Interviewer: The target is an HMA domain-containing protein from Bacillota: MLKITVQVDGMMCGMCEAHVNDAVRKAFPVKKVTSSHSKGQTVILTENDIDEGALSAAINATGYAVNAVSKEPYEKKGLFHR

The starting antibody Fv, numbered sequentially along its heavy (H:) and light (L:) chains, is: VH: DVQLQESGPSLVKPSQTLSLTCSVTGDPIKVKAISWIRKFPGNRLEYMGYVLKSGKTNYNPSLKSRISITRDTSKNQYYLDLNSVTTEDTATYYCANQHFVYWGQGTLVTVSA VL: DIVLTQSPATLSVTPGNSVSLSCRASQSVGNDLHWYQQKSHESPRLLIKYASTLVSGIPSRFSGSGSGTDFTLSINSVETEDFGMYFCQQDYSLPFTFGGGTKLEIK

The predicted pose of the binder on its target:
């Protein structure tokens, strides 16, 4: 499982979060996507890696600006029993 | 810290265009967007619109095609144009950053024949 | 547009007493509700962001509560510097909207 954190400028409203989430879901087979306009972030959980350029393009097409993308391994606590 | 300052005419005639400038000083890298807000006589506040650093805008539908918000990132200046003004556009005009943390001092614009 | 209805329109209080100001939204705004103070001839000053988060530099006598449609700004032991206008504002849905304000005045 891969956790991708995207720094996003220009989400000015709570409903703007849904627009970014929908753009990511349409473009990529992600497990989960959440956005926060207060933090300026979109967080993606995915089993398959996503090309950073393609991800940035999908989010930029909503009219918001991607400033940075970071990726890290992700696993739930208690993986062996769940 | 970020400082915002509105500038422009204090008197505009009906049917003309109201044009204001918001100048950003201090730490302009912290400014990701500028919104324009106005306060009418009687203390009613109205969001007018914003422009992101990218140039993307959002306008209050109440202002429809009368409003234009632009910017010049090399000058750290943001601009409001409001076309075809009437006396109902008399207000104090503010610029504010994203999430309305920093505000300018406000500038009173009177629309009068 | 989301209508924010503030009550009361005017609140008279003796310094040292505590007060609560109400803001009601015409539909849910989640926690995307913010409170501002505006004194005469000044610009608005952000007090509370996201319903309940006190802004750095704002006195701790200010607090916010609520979510969804019903929000409250509380001022514990009002001081003379607190008199002025108070506005709520939502950034859940565009266009952003403000409440009509509550005037806090000395009794």
């Amino acid at each position: 499982m891969l956790k991708i954190t995207v720094q996003v400028d220009g989400m000015m409203c709570g409903m703007c979060e849904a627009h970014v989430n929908d753009a990511v879901r349409k473009a990529f087979p992600v497990k989960k996507v959440t956005s926060s306009h207060s933090k300026g972030q979109t967080v993606i959980l995915t089993e398959n890696d996503i090309d950073e350029g393609a991800l940035s393009a999908a989010i930029n097409a909503t009219g918001y600006a991607v400033n940075a993308v970071s990726k890290e391994p992700y696993e739930k606590k208690g993986l062996f029993h769940r | 810290d970020v400082q915002l300052q509105e500038s422009g005419p204090s008197l505009v005639k009906p049917s003309q265009t109201l044009s204001l400038t918001c100048s950003v000083t201090g730490d302009p890298i912290k400014v990701k967007a500028i919104s324009w807000i106005r306060k009418f006589p009687g203390n009613r506040l109205e969001y007018m619109g914003y422009v992101l650093k990218s140039g993307k805008t959002n306008y209050n539908p109440s202002l429809k095609s009368r409003i234009s918000i632009t910017r010049d990132t090399s000058k750290n200046q943001y601009y409001l144009d409001l076309n075809s003004v009437t006396t109902e556009d008399t207000a104090t005009y503010y610029c504010a950053n994203q999430h309305f943390v920093y505000w300018g001092q406000g500038t009173l614009v009177t629309v009068s024949a | 547009d989301i209508v924010l209805t503030q009550s009361p329109a005017t609140l008279s209080v003796t310094p040292g007493n505590s007060v609560s100001l109400s803001c009601r939204a015409s539909q849910s705004v989640g926690n995307d509700l913010h409170w501002y103070q505006q004194k005469s001839h000044e610009s608005p000053r952000l007090l509370i962001k996201y319903a309940s988060t006190l802004v750095s530099g704002i006195p701790s006598r200010f607090s916010g509560s609520g979510s969804g449609t019903d929000f409250t700004l509380s001022i514990n032991s009002v001081e003379t510097e607190d008199f002025g206008m108070y506005f709520c504002q939502q950034d859940y849905s565009l266009p952003f909207t403000f409440g009509g304000g509550t005037k806090l005045e000395i009794k």

Designer: Every structure and outcome here is a computed prediction, not a laboratory measurement.

Interviewer: The first variant has L to E at position H:52, Y to R at position L:50 and L to F at position L:94. What happens?

Designer: Originally H:L52 rests on target G10 and M12, L:Y50 on S38, and L:L94 on C13. The variant scores far below the start, which remains the working design. No reliable binding arrangement emerges. A charge beside the nonpolar M12 may be costly, but the three changes can't be separated.

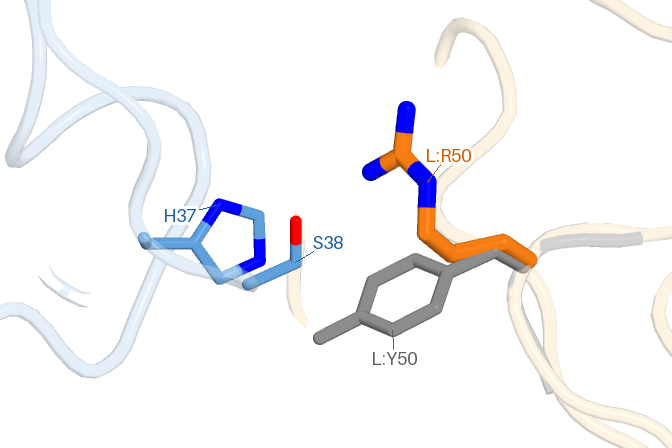
Y to R at position L:50, overlaid on the earlier pose near target H37 and S38, with the old side chain gray, the new orange and the target blue. Only one of the repeated predictions is pictured each time, with dashes for its possible hydrogen bonds; the text follows the consensus of the predictions, so the two can differ.

Interviewer: What about Y to W at position L:92?

Designer: L:Y92 lies against target G14 and M15 and makes backbone-to-backbone hydrogen bonds with both. The variant scores about level with the working design and isn't kept. Tryptophan makes the same contacts, so its larger ring apparently adds little.

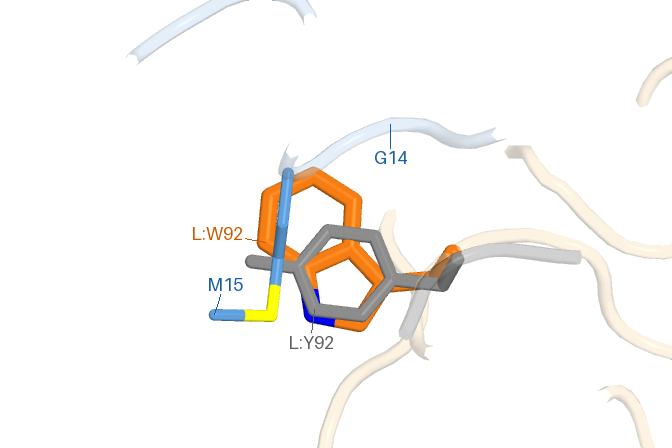
Y to W at position L:92, beside target G14 and M15.

Interviewer: And S to T at position H:54 with F to L at position L:96?

Designer: H:S54 has no stable target contact, while L:F96 sits against target M12 and C13. This pair scores above the working design and replaces it. H:T54 hydrogen bonds to the backbone of target G63, and H:L52 gains contact with Y64. Meanwhile L:L96 only grazes M12 and C13, L:Y92 loses its packing on G14, and L:S93 leaves M15. The heavy-chain gains may outweigh those losses, though neither change is tested alone.

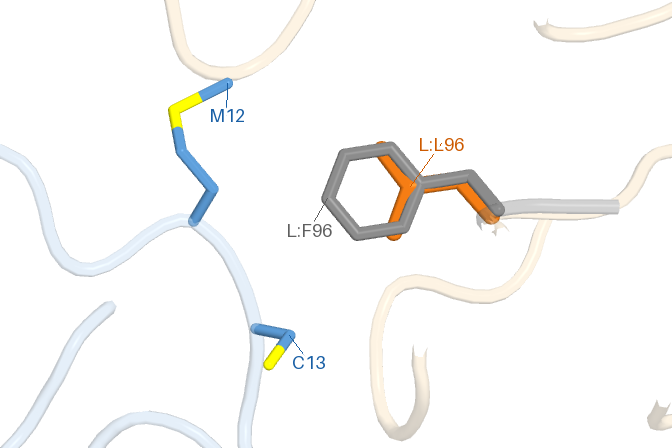
F to L at position L:96, with target M12 and C13.

Interviewer: Next come I to L at position H:29, K to L at position H:56 and G to R at position L:30.

Designer: Of the old residues, only H:K56 consistently touches the target, at G63. The variant scores above the working design, so all three changes carry forward. L:R30 forms a salt bridge with target E17, H:L56 still meets G63, and H:L29 makes no lasting contact. L:Y92 regains its packing on G14, while H:H99 eases away from target H37. The new charge pair is a plausible contributor, but the credit belongs to the group.

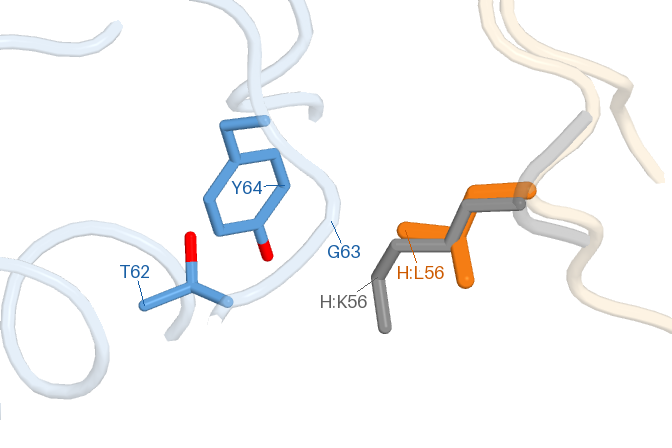
K to L at position H:56, near target T62, G63 and Y64.

Interviewer: How does H to K at position H:99 fare?

Designer: H:H99 only brushes target H37 and S38. With lysine, the variant scores above the working design and takes its place. H:K99 hydrogen bonds to the backbone of both residues, probably because its long, flexible side chain brings an amino group within reach of their carbonyl oxygens.

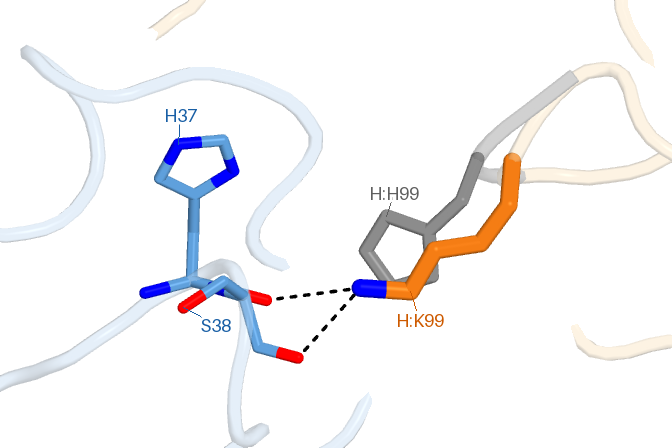
H to K at position H:99, beside target H37 and S38.

Interviewer: What does L to V at position L:96 do?

Designer: L:L96 makes glancing contact with target M12 and C13. Valine scores below the working design, so leucine stays. The shorter side chain has no persistent contact, suggesting that even a light touch here is useful.

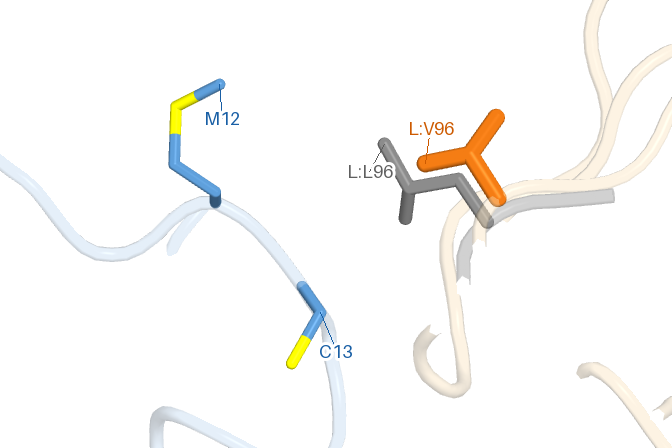
L to V at position L:96, near target M12 and C13.

Interviewer: And K to V at position H:32?

Designer: H:K32 lies against target D9 and forms a salt bridge with it. The result is roughly even with the working design, which keeps its lysine. Valine still touches D9 without pairing charges. The salt bridge therefore seems dispensable, perhaps because water competes for both partners.

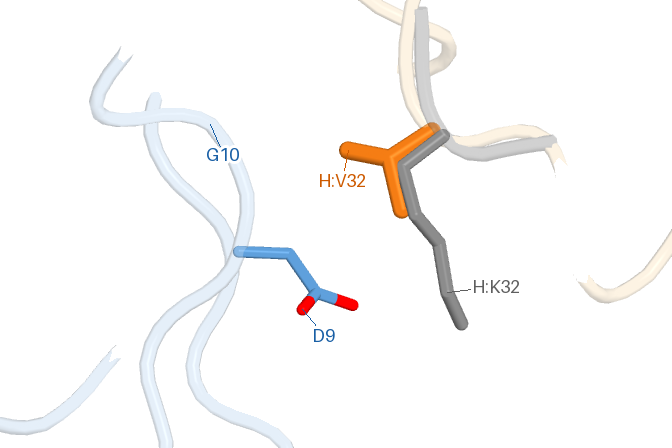
K to V at position H:32, with target D9 and G10.

Interviewer: Consider Y to Q at position H:50, L to R at position H:56 and Y to W at position L:50.

Designer: H:Y50 contacts target M12, H:L56 now covers G63 and Y64, and L:Y50 meets H37 and S38. Together the changes score far below the working design and are dropped. H:Q50 still reaches M12, but H:R56 keeps only G63 and L:W50 only S38. Target H37 also loses its packing and hydrogen bond with L:D32, bonding to L:D91 instead. A poorer fit around target H37 and Y64 could explain the fall.

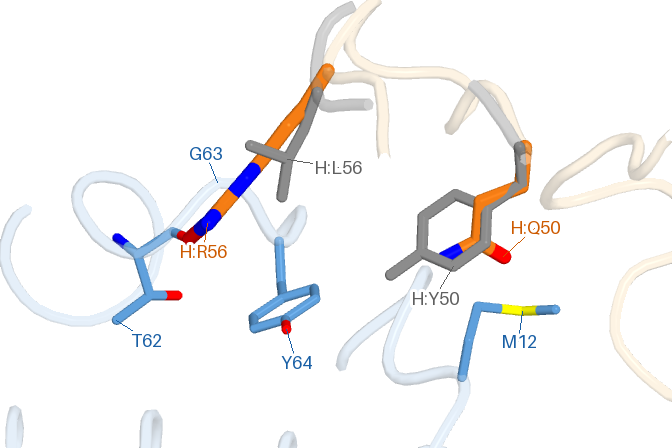
L to R at position H:56 and Y to Q at position H:50, with target M12, T62, G63 and Y64.

Interviewer: What about D to T at position L:32?

Designer: L:D32 rests against target H37 and hydrogen bonds to it. This single change scores far below the working design and is discarded. The prediction no longer settles on a dependable pose. Threonine probably lacks the reach and charge that let aspartate engage the histidine.

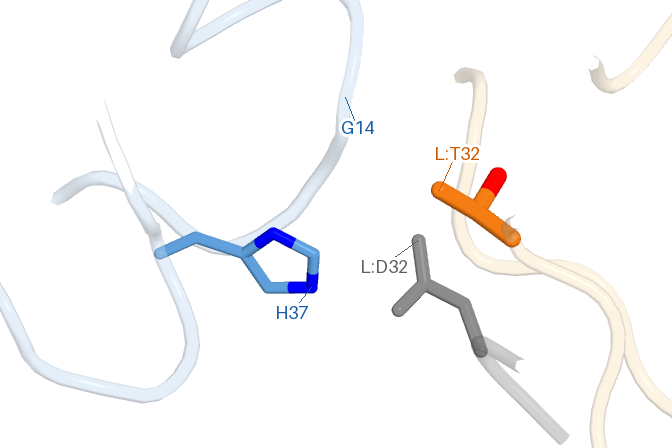
D to T at position L:32, near target G14 and H37.

Interviewer: Now take K to L at position H:32, D to E at position L:91 and S to P at position L:93.

Designer: H:K32 pairs with target D9, L:D91 makes a backbone-to-backbone hydrogen bond with G14, and L:S93 is back against M15. The variant scores far below the working design, which stands. Its placement is too uncertain to read contacts from. Proline restricts the backbone and might distort the loop holding target G14 and M15, but that is conjecture.

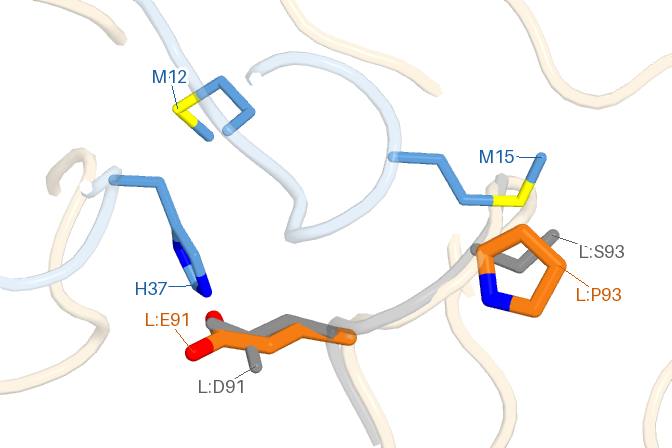
D to E at position L:91 and S to P at position L:93, overlaid on the earlier pose with target M12, M15 and H37.

Interviewer: How about L to Q at position H:52, D to Y at position L:32 and S to L at position L:93?

Designer: H:L52 spans target G10, M12 and Y64, L:D32 holds H37, and L:S93 touches M15. Scoring far below the working design, this variant is set aside. The binder shifts, leaving H:Q52 skimming target D9, G10 and M11. L:Y32 contacts G14, E17 and H37 and hydrogen bonds to E17, while L:L93 keeps M15. Other contacts appear, but H:K32 loses D9 and H:A33 loses M12. The new interactions apparently don't make up for the original fit.

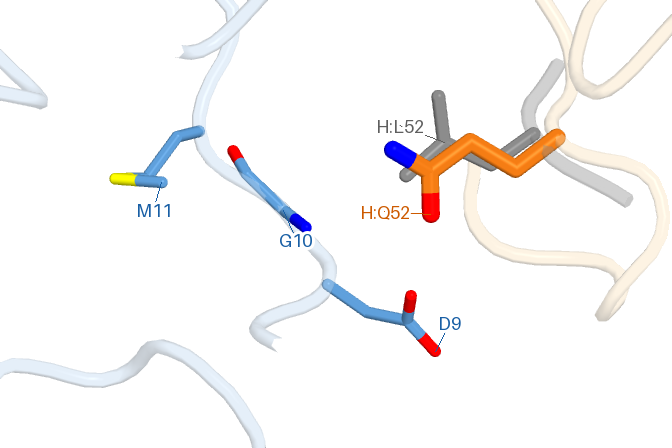
L to Q at position H:52, with the old binder overlaid on the new pose near target D9, G10 and M11.

Interviewer: And L to M at position H:52 alone?

Designer: Again the leucine starts against target G10, M12 and Y64. Methionine scores far below the working design and isn't adopted. It retains G10 and Y64 but loses M12. Being hydrophobic seems insufficient here, and leucine's branched shape probably lets it meet all three.

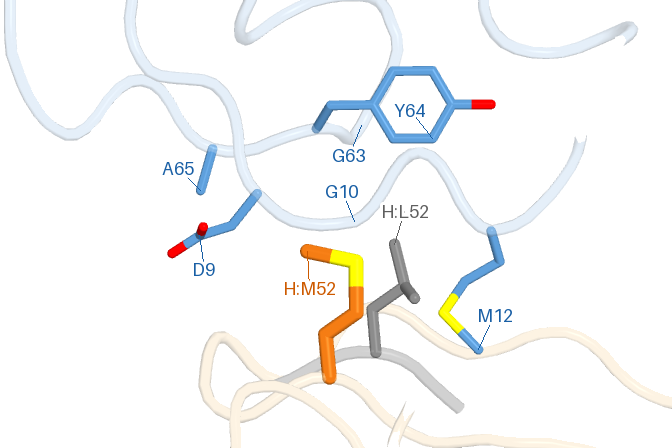
L to M at position H:52, among target residues including G10, M12 and Y64.

Interviewer: What follows from K to S at position H:32 with A to Y at position H:33?

Designer: H:K32 engages target D9, and H:A33 sits against M12. The pair scores far below the working design, so neither stays. H:S32 hardly reaches D9. H:Y33 touches M12, but H:L52 loses both M12 and Y64. Since valine is tolerated at H:32, I suspect the bulky tyrosine crowds out the leucine, although serine may contribute.

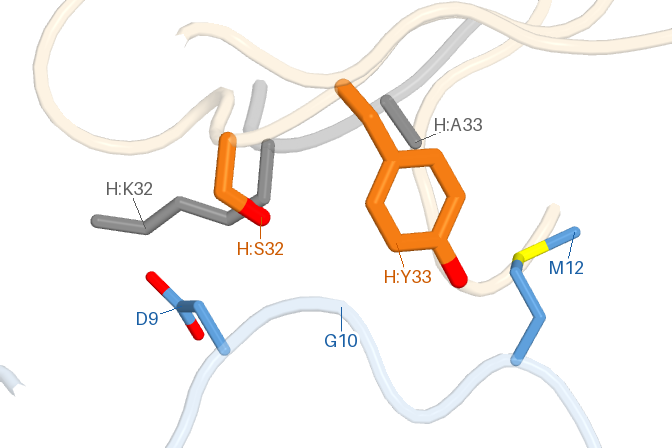
A to Y at position H:33 and K to S at position H:32, with target D9, G10 and M12.

Interviewer: Then there is K to N at position H:32 with K to H at position H:99.

Designer: H:K32 has its salt bridge to target D9, and H:K99 bonds to the backbone of H37 and S38. This scores below the working design, and both lysines remain. H:N32 still touches D9, but H:H99 loses those hydrogen bonds, while H:Q98 gains one to the backbone of target M11. Undoing the earlier gain at H:99 is the likeliest cause.

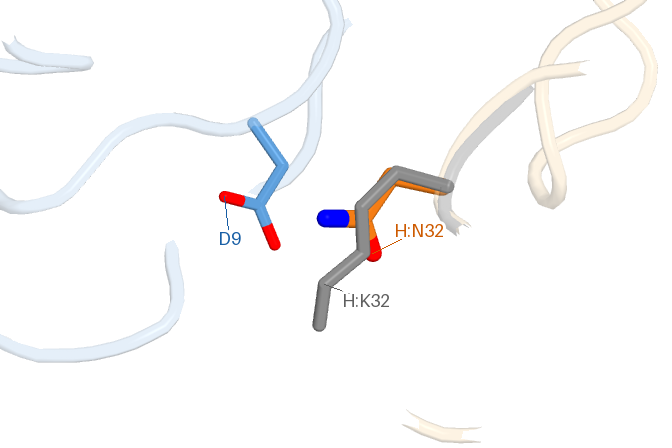
K to N at position H:32, beside target D9.

Interviewer: What about L to N at position H:52 with Y to V at position L:50?

Designer: H:L52 covers target G10, M12 and Y64, and L:Y50 lies along H37 and S38. The combination scores far below the working design and goes no further. H:N52 trades its packing for a hydrogen bond to the G63 backbone, and L:V50 scarcely meets S38. Target H37 again switches its hydrogen bond from L:D32 to L:D91. Lost packing at both sites probably outweighs the new bonds.

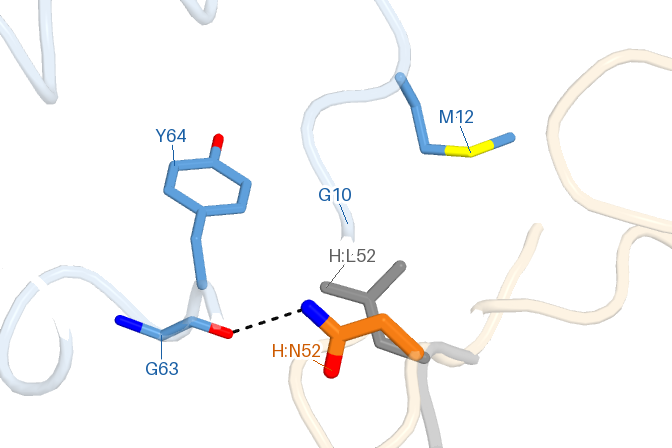
L to N at position H:52, near target G10, M12, G63 and Y64.

Interviewer: And A to G at position H:33, S to E at position H:35 and Y to N at position L:92?

Designer: H:A33 contacts target M12, H:S35 just brushes it, and L:Y92 both covers and hydrogen bonds to G14 and M15. The variant scores far below the working design and is dropped. H:G33 loses M12, while H:E35 presses against it. L:N92 keeps the backbone bonds without the packing. Reduced nonpolar contact and a charge beside methionine may both hurt.

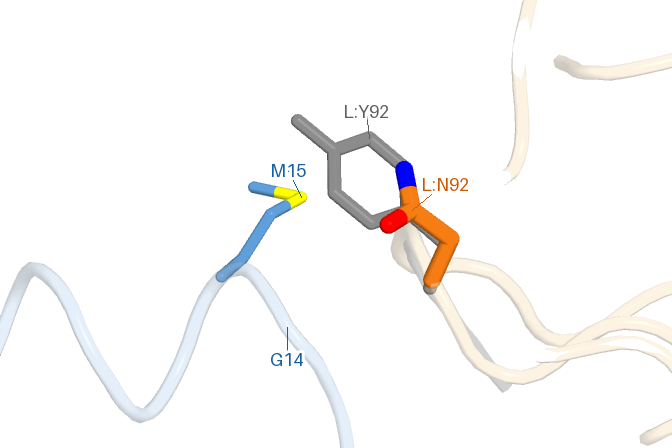
Y to N at position L:92, with target G14 and M15.

Interviewer: Which design comes out best overall?

Designer: The one carrying H:L29, H:T54, H:L56, H:K99, L:R30 and L:L96. It scores far above the start, with a confidently predicted interface: VH: DVQLQESGPSLVKPSQTLSLTCSVTGDPLKVKAISWIRKFPGNRLEYMGYVLKTGLTNYNPSLKSRISITRDTSKNQYYLDLNSVTTEDTATYYCANQKFVYWGQGTLVTVSA VL: DIVLTQSPATLSVTPGNSVSLSCRASQSVRNDLHWYQQKSHESPRLLIKYASTLVSGIPSRFSGSGSGTDFTLSINSVETEDFGMYFCQQDYSLPLTFGGGTKLEIK

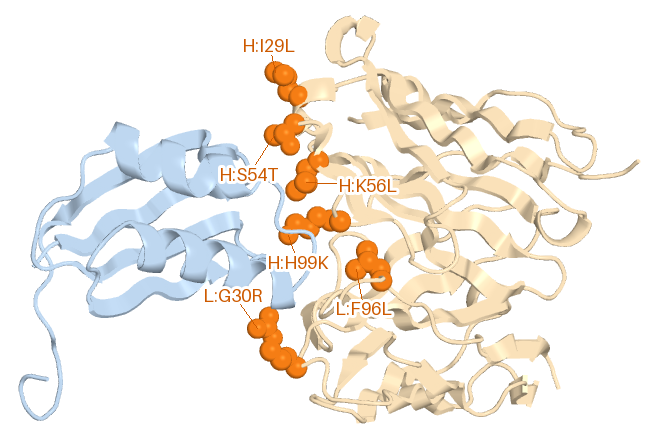
The final complex, with the target pale blue, the binder pale orange and side chains that differ from the start as orange spheres.

Interviewer: What does this target want from a binder?

Designer: The predictions favor a snug, uncharged setting for target M12, with leucine at H:52 and a small alanine at H:33, alongside H:Y50 and H:Q98. Around target H37 and S38, they favor aspartate at L:32, lysine at H:99 and probably tyrosine at L:50. Target G14 and M15 take backbone hydrogen bonds from the loop bearing L:91 and L:92, with either tyrosine or tryptophan at L:92.

Threonine at H:54 and leucine at H:56 near target G63, and arginine at L:30 facing E17, also look helpful, though their support comes from combined changes. The charge at H:32 appears optional. The predictions argue against replacing H:L52 or L:D32 and against shortening L:L96, and, less directly, against adding bulk or charge beside target M12.